The target was a G:T/U-mismatch repair DNA glycosylase from Bacteroidota, or possibly one domain of it. Enzymes of this kind remove thymine or uracil mispaired with guanine.

Target sequence: MNSIHPYIPFIPAGATRLIIGTIPPARFCNQSSKKLYDTDVDFYYGSKDNAFWGLIGEVFCEHLERSNTTKAIEKRKSLLAAHGIGITDIISECSRENQSASDDKLDVISRKDLSILLIEHPSITTLIYTSEFVKIEVNKHFKSFHHIDKENKKKQSLKIDGKMYQVRILYSPSPSGLRNLGVDGLNKRLNQYKDFLFAD

The binder was a nanobody of 120 residues, numbered here sequentially rather than by an antibody convention.

Starting sequence: QVQLQESGGGLVQAGGSLRLSCAASGSTSSIVFTGWYRQAPGKEREQVAGILSFGFTFYADSVKGRFTISRDNDTVYLQMNSLKPEDTAVYYCAAFARVSPGSFNLYEYWGQGTQVTVSS

Predicted complex (target, then binder):
Amino acid sequence: MNSIHPYIPFIPAGATRLIIGTIPPARFCNQSSKKLYDTDVDFYYGSKDNAFWGLIGEVFCEHLERSNTTKAIEKRKSLLAAHGIGITDIISECSRENQSASDDKLDVISRKDLSILLIEHPSITTLIYTSEFVKIEVNKHFKSFHHIDKENKKKQSLKIDGKMYQVRILYSPSPSGLRNLGVDGLNKRLNQYKDFLFAD
Amino acid sequence: QVQLQESGGGLVQAGGSLRLSCAASGSTSSIVFTGWYRQAPGKEREQVAGILSFGFTFYADSVKGRFTISRDNDTVYLQMNSLKPEDTAVYYCAAFARVSPGSFNLYEYWGQGTQVTVSS
Repeated sequence: MNSIHPYIPFIPAGATRLIIGTIPPARFCNQSSKKLYDTDVDFYYGSKDNAFWGLIGEVFCEHLERSNTTKAIEKRKSLLAAHGIGITDIISECSRENQSASDDKLDVISRKDLSILLIEHPSITTLIYTSEFVKIEVNKHFKSFHHIDKENKKKQSLKIDGKMYQVRILYSPSPSGLRNLGVDGLNKRLNQYKDFLFAD
Repeated sequence: QVQLQESGGGLVQAGGSLRLSCAASGSTSSIVFTGWYRQAPGKEREQVAGILSFGFTFYADSVKGRFTISRDNDTVYLQMNSLKPEDTAVYYCAAFARVSPGSFNLYEYWGQGTQVTVSS
């Protein structure tokens, strides 16, 4: 069955940074039979199995409770708004092989219109991808090429409709990205997230 | 400052179970990550399992499905099931805590270790 993205973008007024992910797990995308766990949050990266909001909470020194409540959603929105950060995904509709959660098992059917979103929010100058897969799908969407910084491959730039955007690629918050980490691996991720998410 | 006290090690036959405990005291609210590590004679110390401050857990491939890490307040547990002779090692609890609010510099605290011996 096809997964249809369940959320509209959340872009606070005056946002300067935009987080771009892929699409929530299948259980978030079936509106007629959506079944979320008590520790899921019905919002971007709300899966109980994804470390994204835990890492964000550590970066901003906020406790972000994992609960299927409106309060948990509003706390995440308030945090983003307080820091001038918007959030969206690149995929609007996809199909999934064997109900896999892996990004490489997705067949992308359609993408969200990032051009219109960026025109509507001209204060955005930095795009923050949650994985390399996001970059691949952005390249396909715009049929364009990122320019990679020679000193840090996680820092790039992209021209969209005549405007240059800074691009920052996060280390993935997925369980596989955290597996077998020592303290150094955790610190590396937290330091990158702090560097990329704070406005200069 | 964080102090760690490990318990629950011992001798057990293959196929058996043990539950390790790591009780933390002191400035425990600053802990970002707690892990269990093990070192067998003549081998490098390896990470066995870990739990982040927000409850996310991860495991080494060699113990996945057999070991479960959990936390209750300031105590972190490692439930070890289906033990094998290869699991014989000294098991260490380690906690990593923020130096100050908002800092990503971490203090590193280690327990003294508890011996786990699995006989065939």

The site joined two stretches of the target, each part helix and part loop. One, from Lys48 to Arg66, included the small residues Ala51 and Gly54 and the acidic Glu58. The other, from Pro173 to Lys194, mixed nonpolar side chains (Pro175, Leu178, Val183, Leu186, Leu190) with polar ones (Arg179, Asn187, Asn191). The nanobody approached them mainly through CDR2 and CDR3.

All structures and binding effects described here were predicted, and none was measured. Each step was compared with the parent sequence, the best design up to that point, and only substitutions that ranked higher were carried forward.

The first step, Phe56→Met in CDR2, was predicted to improve binding. Phenylalanine had rested against the target's Asp49, Ala51, Pro175 and Leu178, and methionine kept all of these but Asp49. A flexible nonpolar chain may have fitted this patch more comfortably than a rigid ring, although the contacts alone did not explain the gain. Met56 entered the parent sequence.

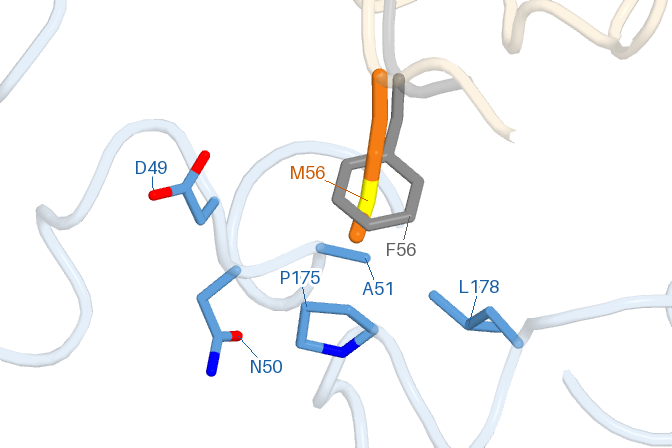
Phe56→Met, with the old side chain in gray, the new one in orange, and target residues, including Ala51, Pro175 and Leu178, in blue. The close-ups each come from a single predicted structure, whose polar contacts are dashed; the description keeps to bonds found in a majority of the models.

With Phe33→Leu in CDR1, the design ranked about level with the parent sequence. Either side chain touched the target's Leu186, and the binder's Phe104 picked up a contact with Asn191. An aliphatic group apparently served here as well as an aromatic one. Phe33 stayed.

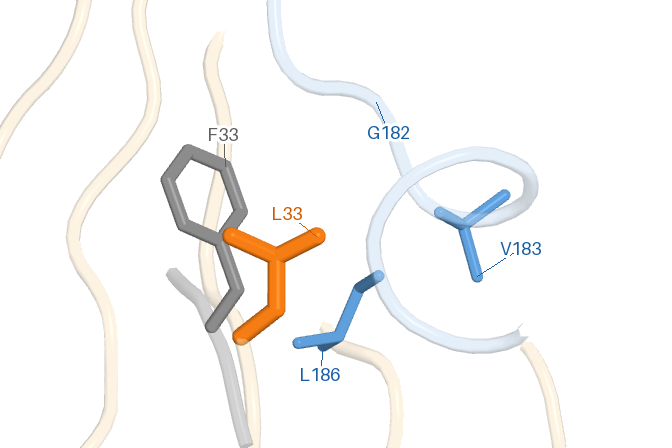
Phe33→Leu beside the target's Gly182, Val183 and Leu186.

Phe54→Asn in CDR2 was predicted to impair binding severely. The ring had lain over the target's Ala51 and Gly54, while the residue's backbone hydrogen-bonded to Arg66. The variant could not be placed reliably on the target. Small residues leave a helix face open to a flat ring, and a short polar amide probably covered it poorly.

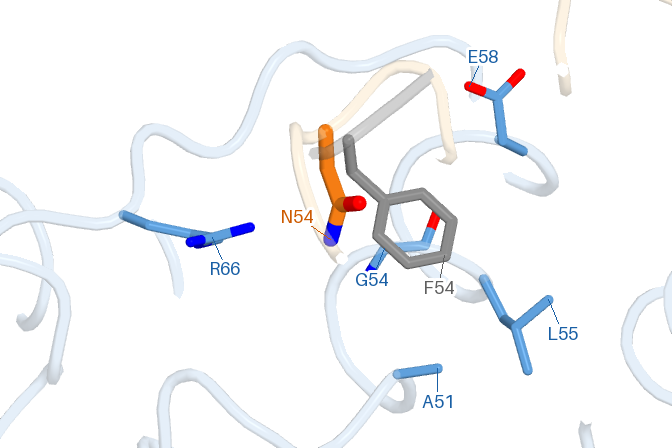
Phe54→Asn with the target's Ala51, Gly54, Leu55, Glu58 and Arg66.

The neighboring substitution, Ser53→Thr, ranked far lower. Serine had formed a hydrogen bond with the target's Glu58, whereas the threonine variant had no dependable binding orientation. Because threonine retains a hydroxyl, its extra methyl group may have crowded the position or turned the hydroxyl away from the carboxylate.

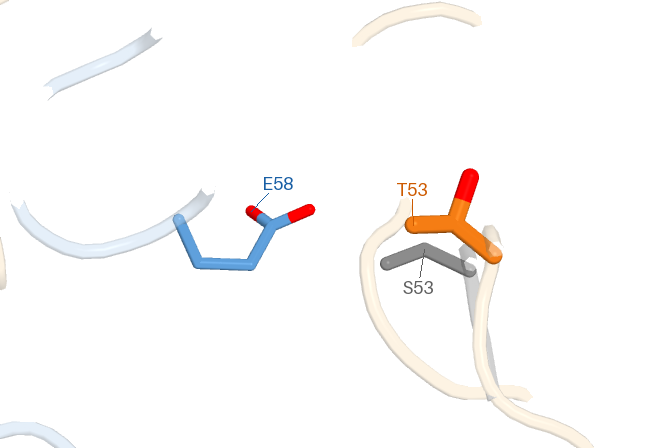
Ser53→Thr next to the target's Glu58.

Phe96→Arg and Leu106→Ile, made together in CDR3, were predicted to destabilize the complex greatly. Phe96 had covered the target's Gly182 and Val183, and Leu106 had met Leu186 and Asn187, with a backbone hydrogen bond to the latter. No convincing arrangement emerged for the variant. A charge on a nonpolar surface or branching close to the backbone could each have been costly, and their effects could not be separated.

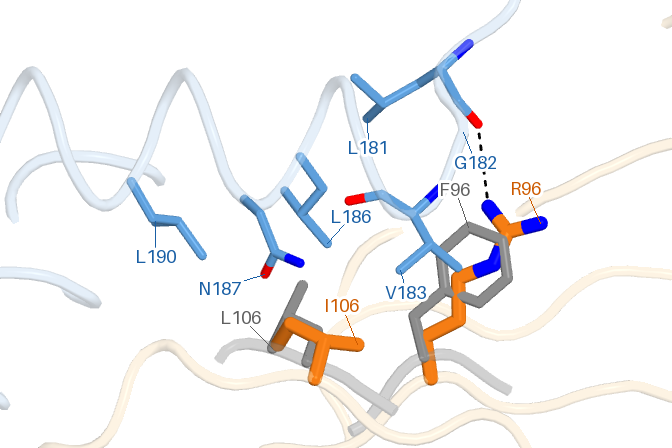
Phe96→Arg and Leu106→Ile among target residues including Gly182, Val183, Leu186 and Asn187.

Leu106→His ranked lower than the parent sequence. Histidine still touched and hydrogen-bonded to the target's Asn187, but it exchanged Leu186 for Val183, and the backbone bond was gone. Elsewhere, the binder's Phe33 reached Gly182, Phe104 reached Asn191, and the Gly102 backbone bonded to Lys194. These additions evidently did not make up for the change at position 106.

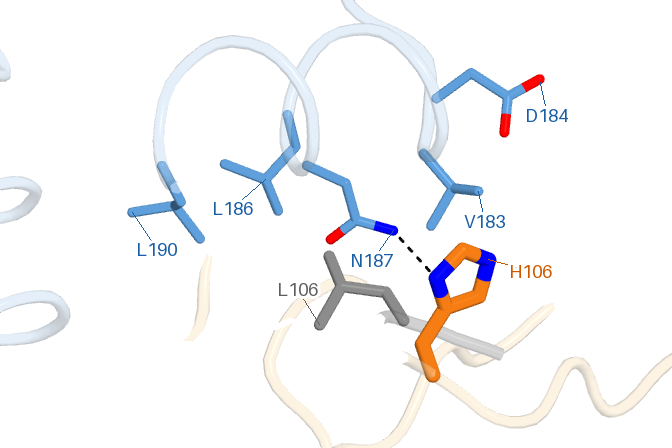
Leu106→His with target residues including Val183, Leu186 and Asn187.

For Leu52→Lys in CDR2, the prediction was a large impairment of binding. Leucine had been in contact with the target's Leu186, and the lysine variant's position on the target was uncertain. Burying a charged amine among nonpolar side chains is expensive, which offered a likely explanation.

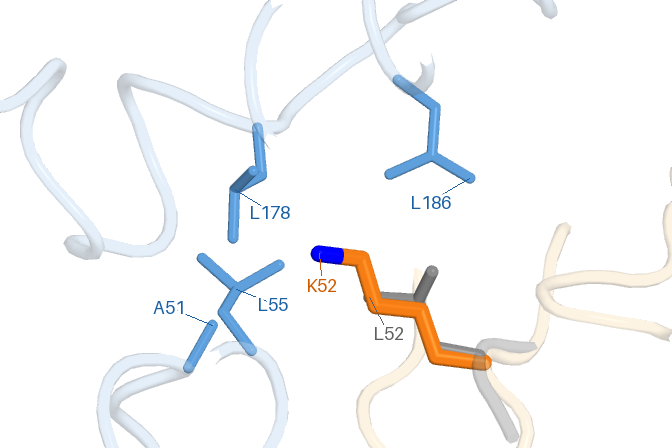
Leu52→Lys, laid onto the parent sequence's pose, with the target's Ala51, Leu55, Leu178 and Leu186.

Leu106→Phe in CDR3 was predicted to destabilize the complex. Like histidine, phenylalanine lay against the target's Val183 and Asn187, giving up Leu186 and the backbone hydrogen bond. A new salt bridge between the binder's Asp61 and the target's Arg179 did not compensate. Since a polar ring and a nonpolar ring behaved alike, leucine's shape seemed to matter beyond its hydrophobicity.

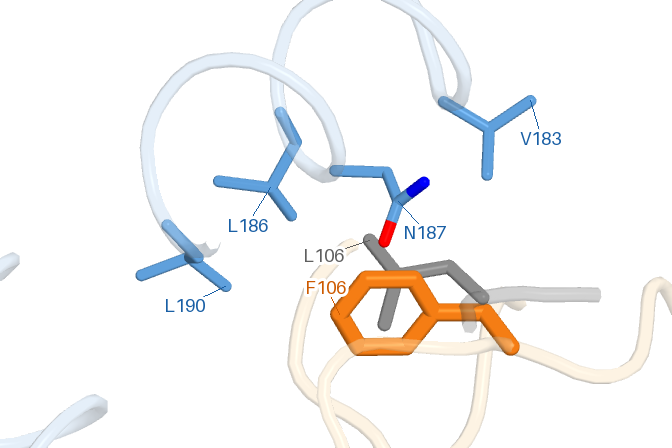
Leu106→Phe against the target's Val183, Leu186, Asn187 and Leu190.

The design carrying Phe96→Asn in CDR3 ranked lower. Asparagine still reached the target's Val183 but no longer covered Gly182. The smaller, polar side chain presumably buried less of this surface, a reading consistent with the earlier arginine variant, though that one had carried a second substitution.

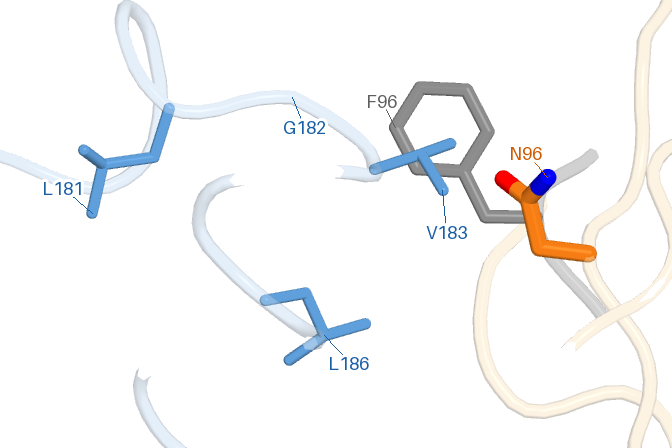
Phe96→Asn near the target's Leu181, Gly182, Val183 and Leu186.

Ser53→Asp in CDR2 was predicted to destabilize the complex severely. The hydrogen-bond donor facing the target's Glu58 became a carboxylate likely to repel it, and no reliable bound structure resulted. Together with the threonine result, this suggested that the position needed a donor that was also very small.

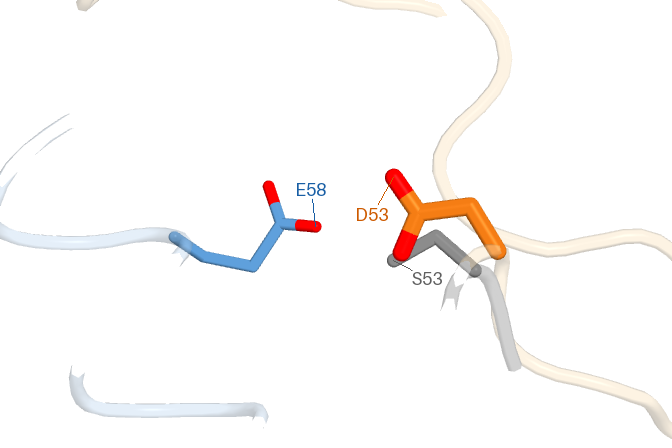
Ser53→Asp opposite the target's Glu58.

Combining Val32→His in CDR1 with Phe58→Glu in CDR2 gave a design that ranked far lower. The binder's Val32 had touched the target's Glu58 and Leu186, and its Phe58 had leaned on Leu178. The variant found no well-defined place on the target. Both substitutions put polar groups where nonpolar ones had been, so either or both could have been responsible.

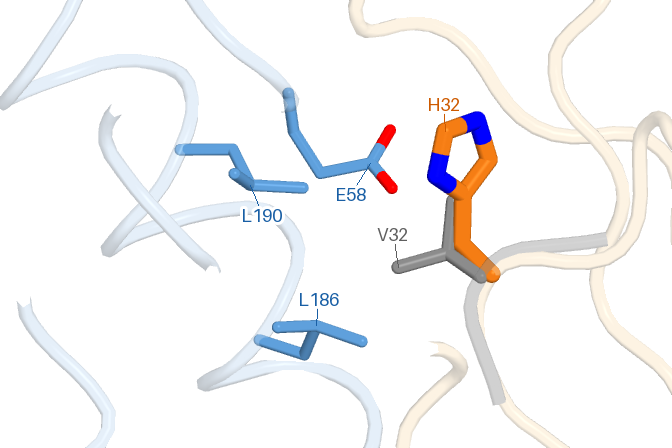
Val32→His with the target's Glu58, Leu186 and Leu190.

Phe54→Ala in CDR2 was predicted to impair binding greatly. With the ring that had covered the target's Ala51 and Gly54 cut back to a methyl group, the binding orientation became uncertain. Alanine, like asparagine, could in principle still offer its backbone to Arg66, so the common deficit was probably the missing broad nonpolar surface.

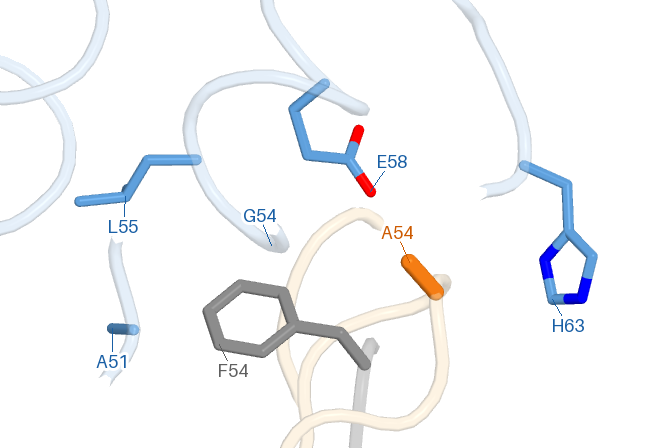
Phe54→Ala beside target residues including Ala51, Gly54, Leu55 and Glu58.

In CDR3, Phe104→Trp was predicted to impair binding. Phenylalanine had contacted the target's Val59, Leu190 and Lys194, and its backbone had hydrogen-bonded to Asn191. Tryptophan kept Lys194 and reached Phe198 but lost the rest. The larger ring system seemed too bulky to sit in the same place.

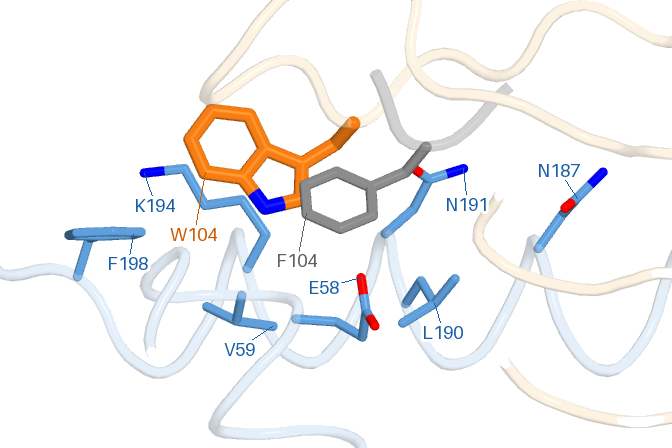
Phe104→Trp among target residues including Val59, Leu190, Asn191, Lys194 and Phe198.

Phe58→Leu in CDR2 ranked far higher. Where phenylalanine had touched only the target's Leu178, leucine met Pro175 as well. The binder's framework residue Gln47 also gained a hydrogen bond to the backbone of Asn180, while Leu52 lost its contact with Leu186. The more compact side chain may have let this edge of the nanobody settle closer to the target. Leu58 joined Met56 in the parent sequence.

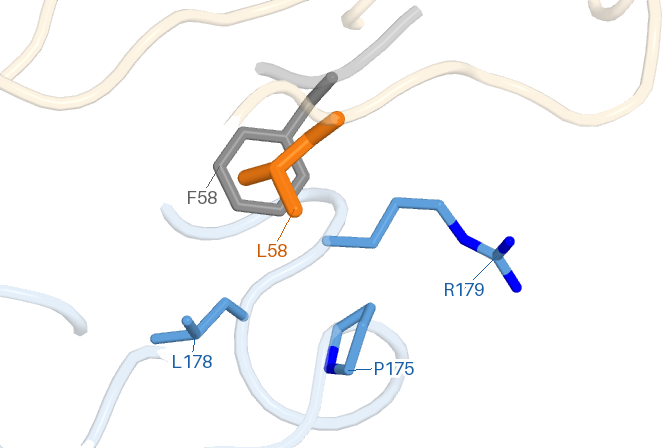
Phe58→Leu with the target's Pro175, Leu178 and Arg179.

Leu58→Asp together with Tyr59→Leu, both in CDR2, was predicted to destabilize the complex greatly. Aspartate traded the contacts with the target's Pro175 and Leu178 for a salt bridge to Arg179. Tyr59 had only grazed that arginine, and Leu59 bonded to it through the backbone. The binder also lost the Gln47 bond to Asn180 and the Leu106 contact with Leu190. The new polar interactions probably could not repay the lost packing, although neither substitution was tested alone. Both were dropped.

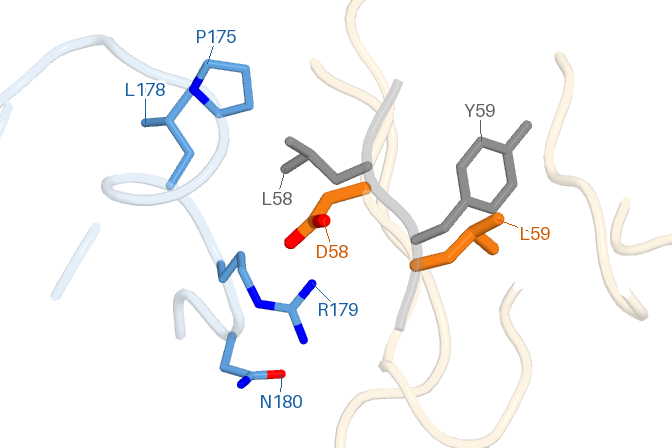
Leu58→Asp and Tyr59→Leu near the target's Pro175, Leu178, Arg179 and Asn180.

Phe104→Asn and Glu108→Asp, paired in CDR3, were predicted to stabilize the complex. Phe104 had rested on the target's Val59 and Lys194, whereas asparagine only brushed these and nearby residues. Asp108 touched Val183, as glutamate had. Elsewhere, the binder's Asn105 gained a hydrogen bond to Asn191, and Phe54 came against Arg66. Smaller side chains may have allowed the loop to seat differently, but the gain belonged to the pair and could not be assigned to either. Both were kept.

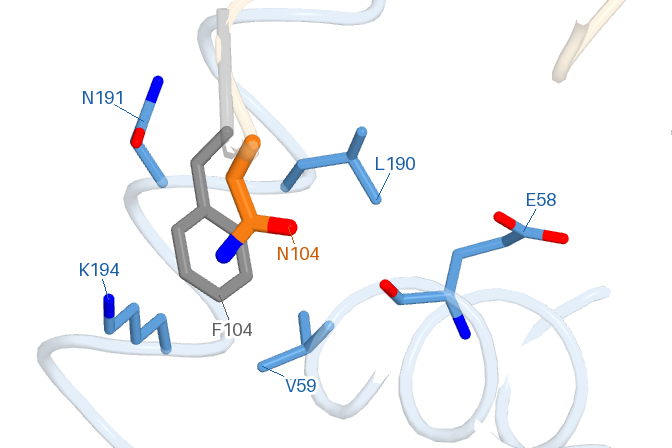
Phe104→Asn with the target's Glu58, Val59, Leu190, Asn191 and Lys194.

This design was the best overall. It carried Phe56→Met, Phe58→Leu, Phe104→Asn and Glu108→Asp, ranked far higher than the starting nanobody, and had a confidently predicted interface.

Final sequence: QVQLQESGGGLVQAGGSLRLSCAASGSTSSIVFTGWYRQAPGKEREQVAGILSFGMTLYADSVKGRFTISRDNDTVYLQMNSLKPEDTAVYYCAAFARVSPGSNNLYDYWGQGTQVTVSS

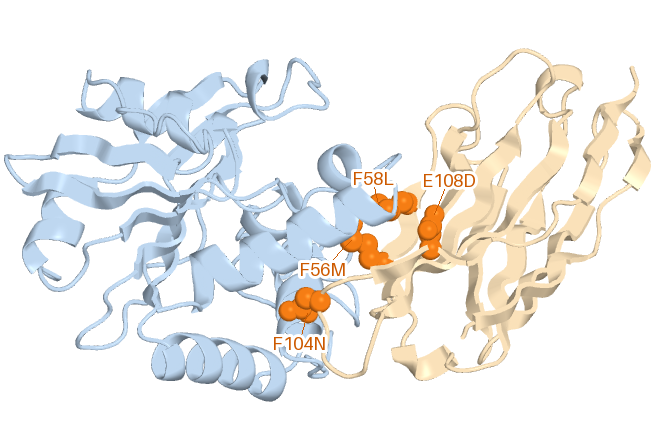
The whole final complex, with the target in pale blue, the binder in pale orange, and the side chains that differ from the start as orange spheres.

For this target, the predictions favored nonpolar side chains matched in shape to each patch. In CDR2, that meant a broad ring at binder position 54 over the target's Ala51 and Gly54, with methionine at 56 and leucine at 58 against Pro175 and Leu178. In CDR3, it meant phenylalanine at 96 over Gly182 and Val183, and leucine at 106 along Leu186, Asn187 and Leu190. Among the polar contacts, the small hydroxyl of Ser53 facing the target's Glu58 tolerated neither replacement tried. The binder's Arg98 also paired with Glu58, Asp61 with Arg179, Asn105 with Asn191, and Gln47 with the backbone of Asn180 and Leu181, though none of these binder residues was varied.

There was more latitude at binder position 33, which accepted leucine, and at 104, where asparagine was favored in company with Asp108. The predictions argued against small side chains at 54, branching or negative charge at 53, lysine at 52, asparagine at 96, rings at 106 and tryptophan at 104. Designs that put an acid at 58 also ranked far lower, though always alongside another substitution. More generally, new hydrogen bonds and salt bridges were not predicted to rescue a design that had given up well-fitted packing on the target's Pro175 and Leu178, or on its Leu186.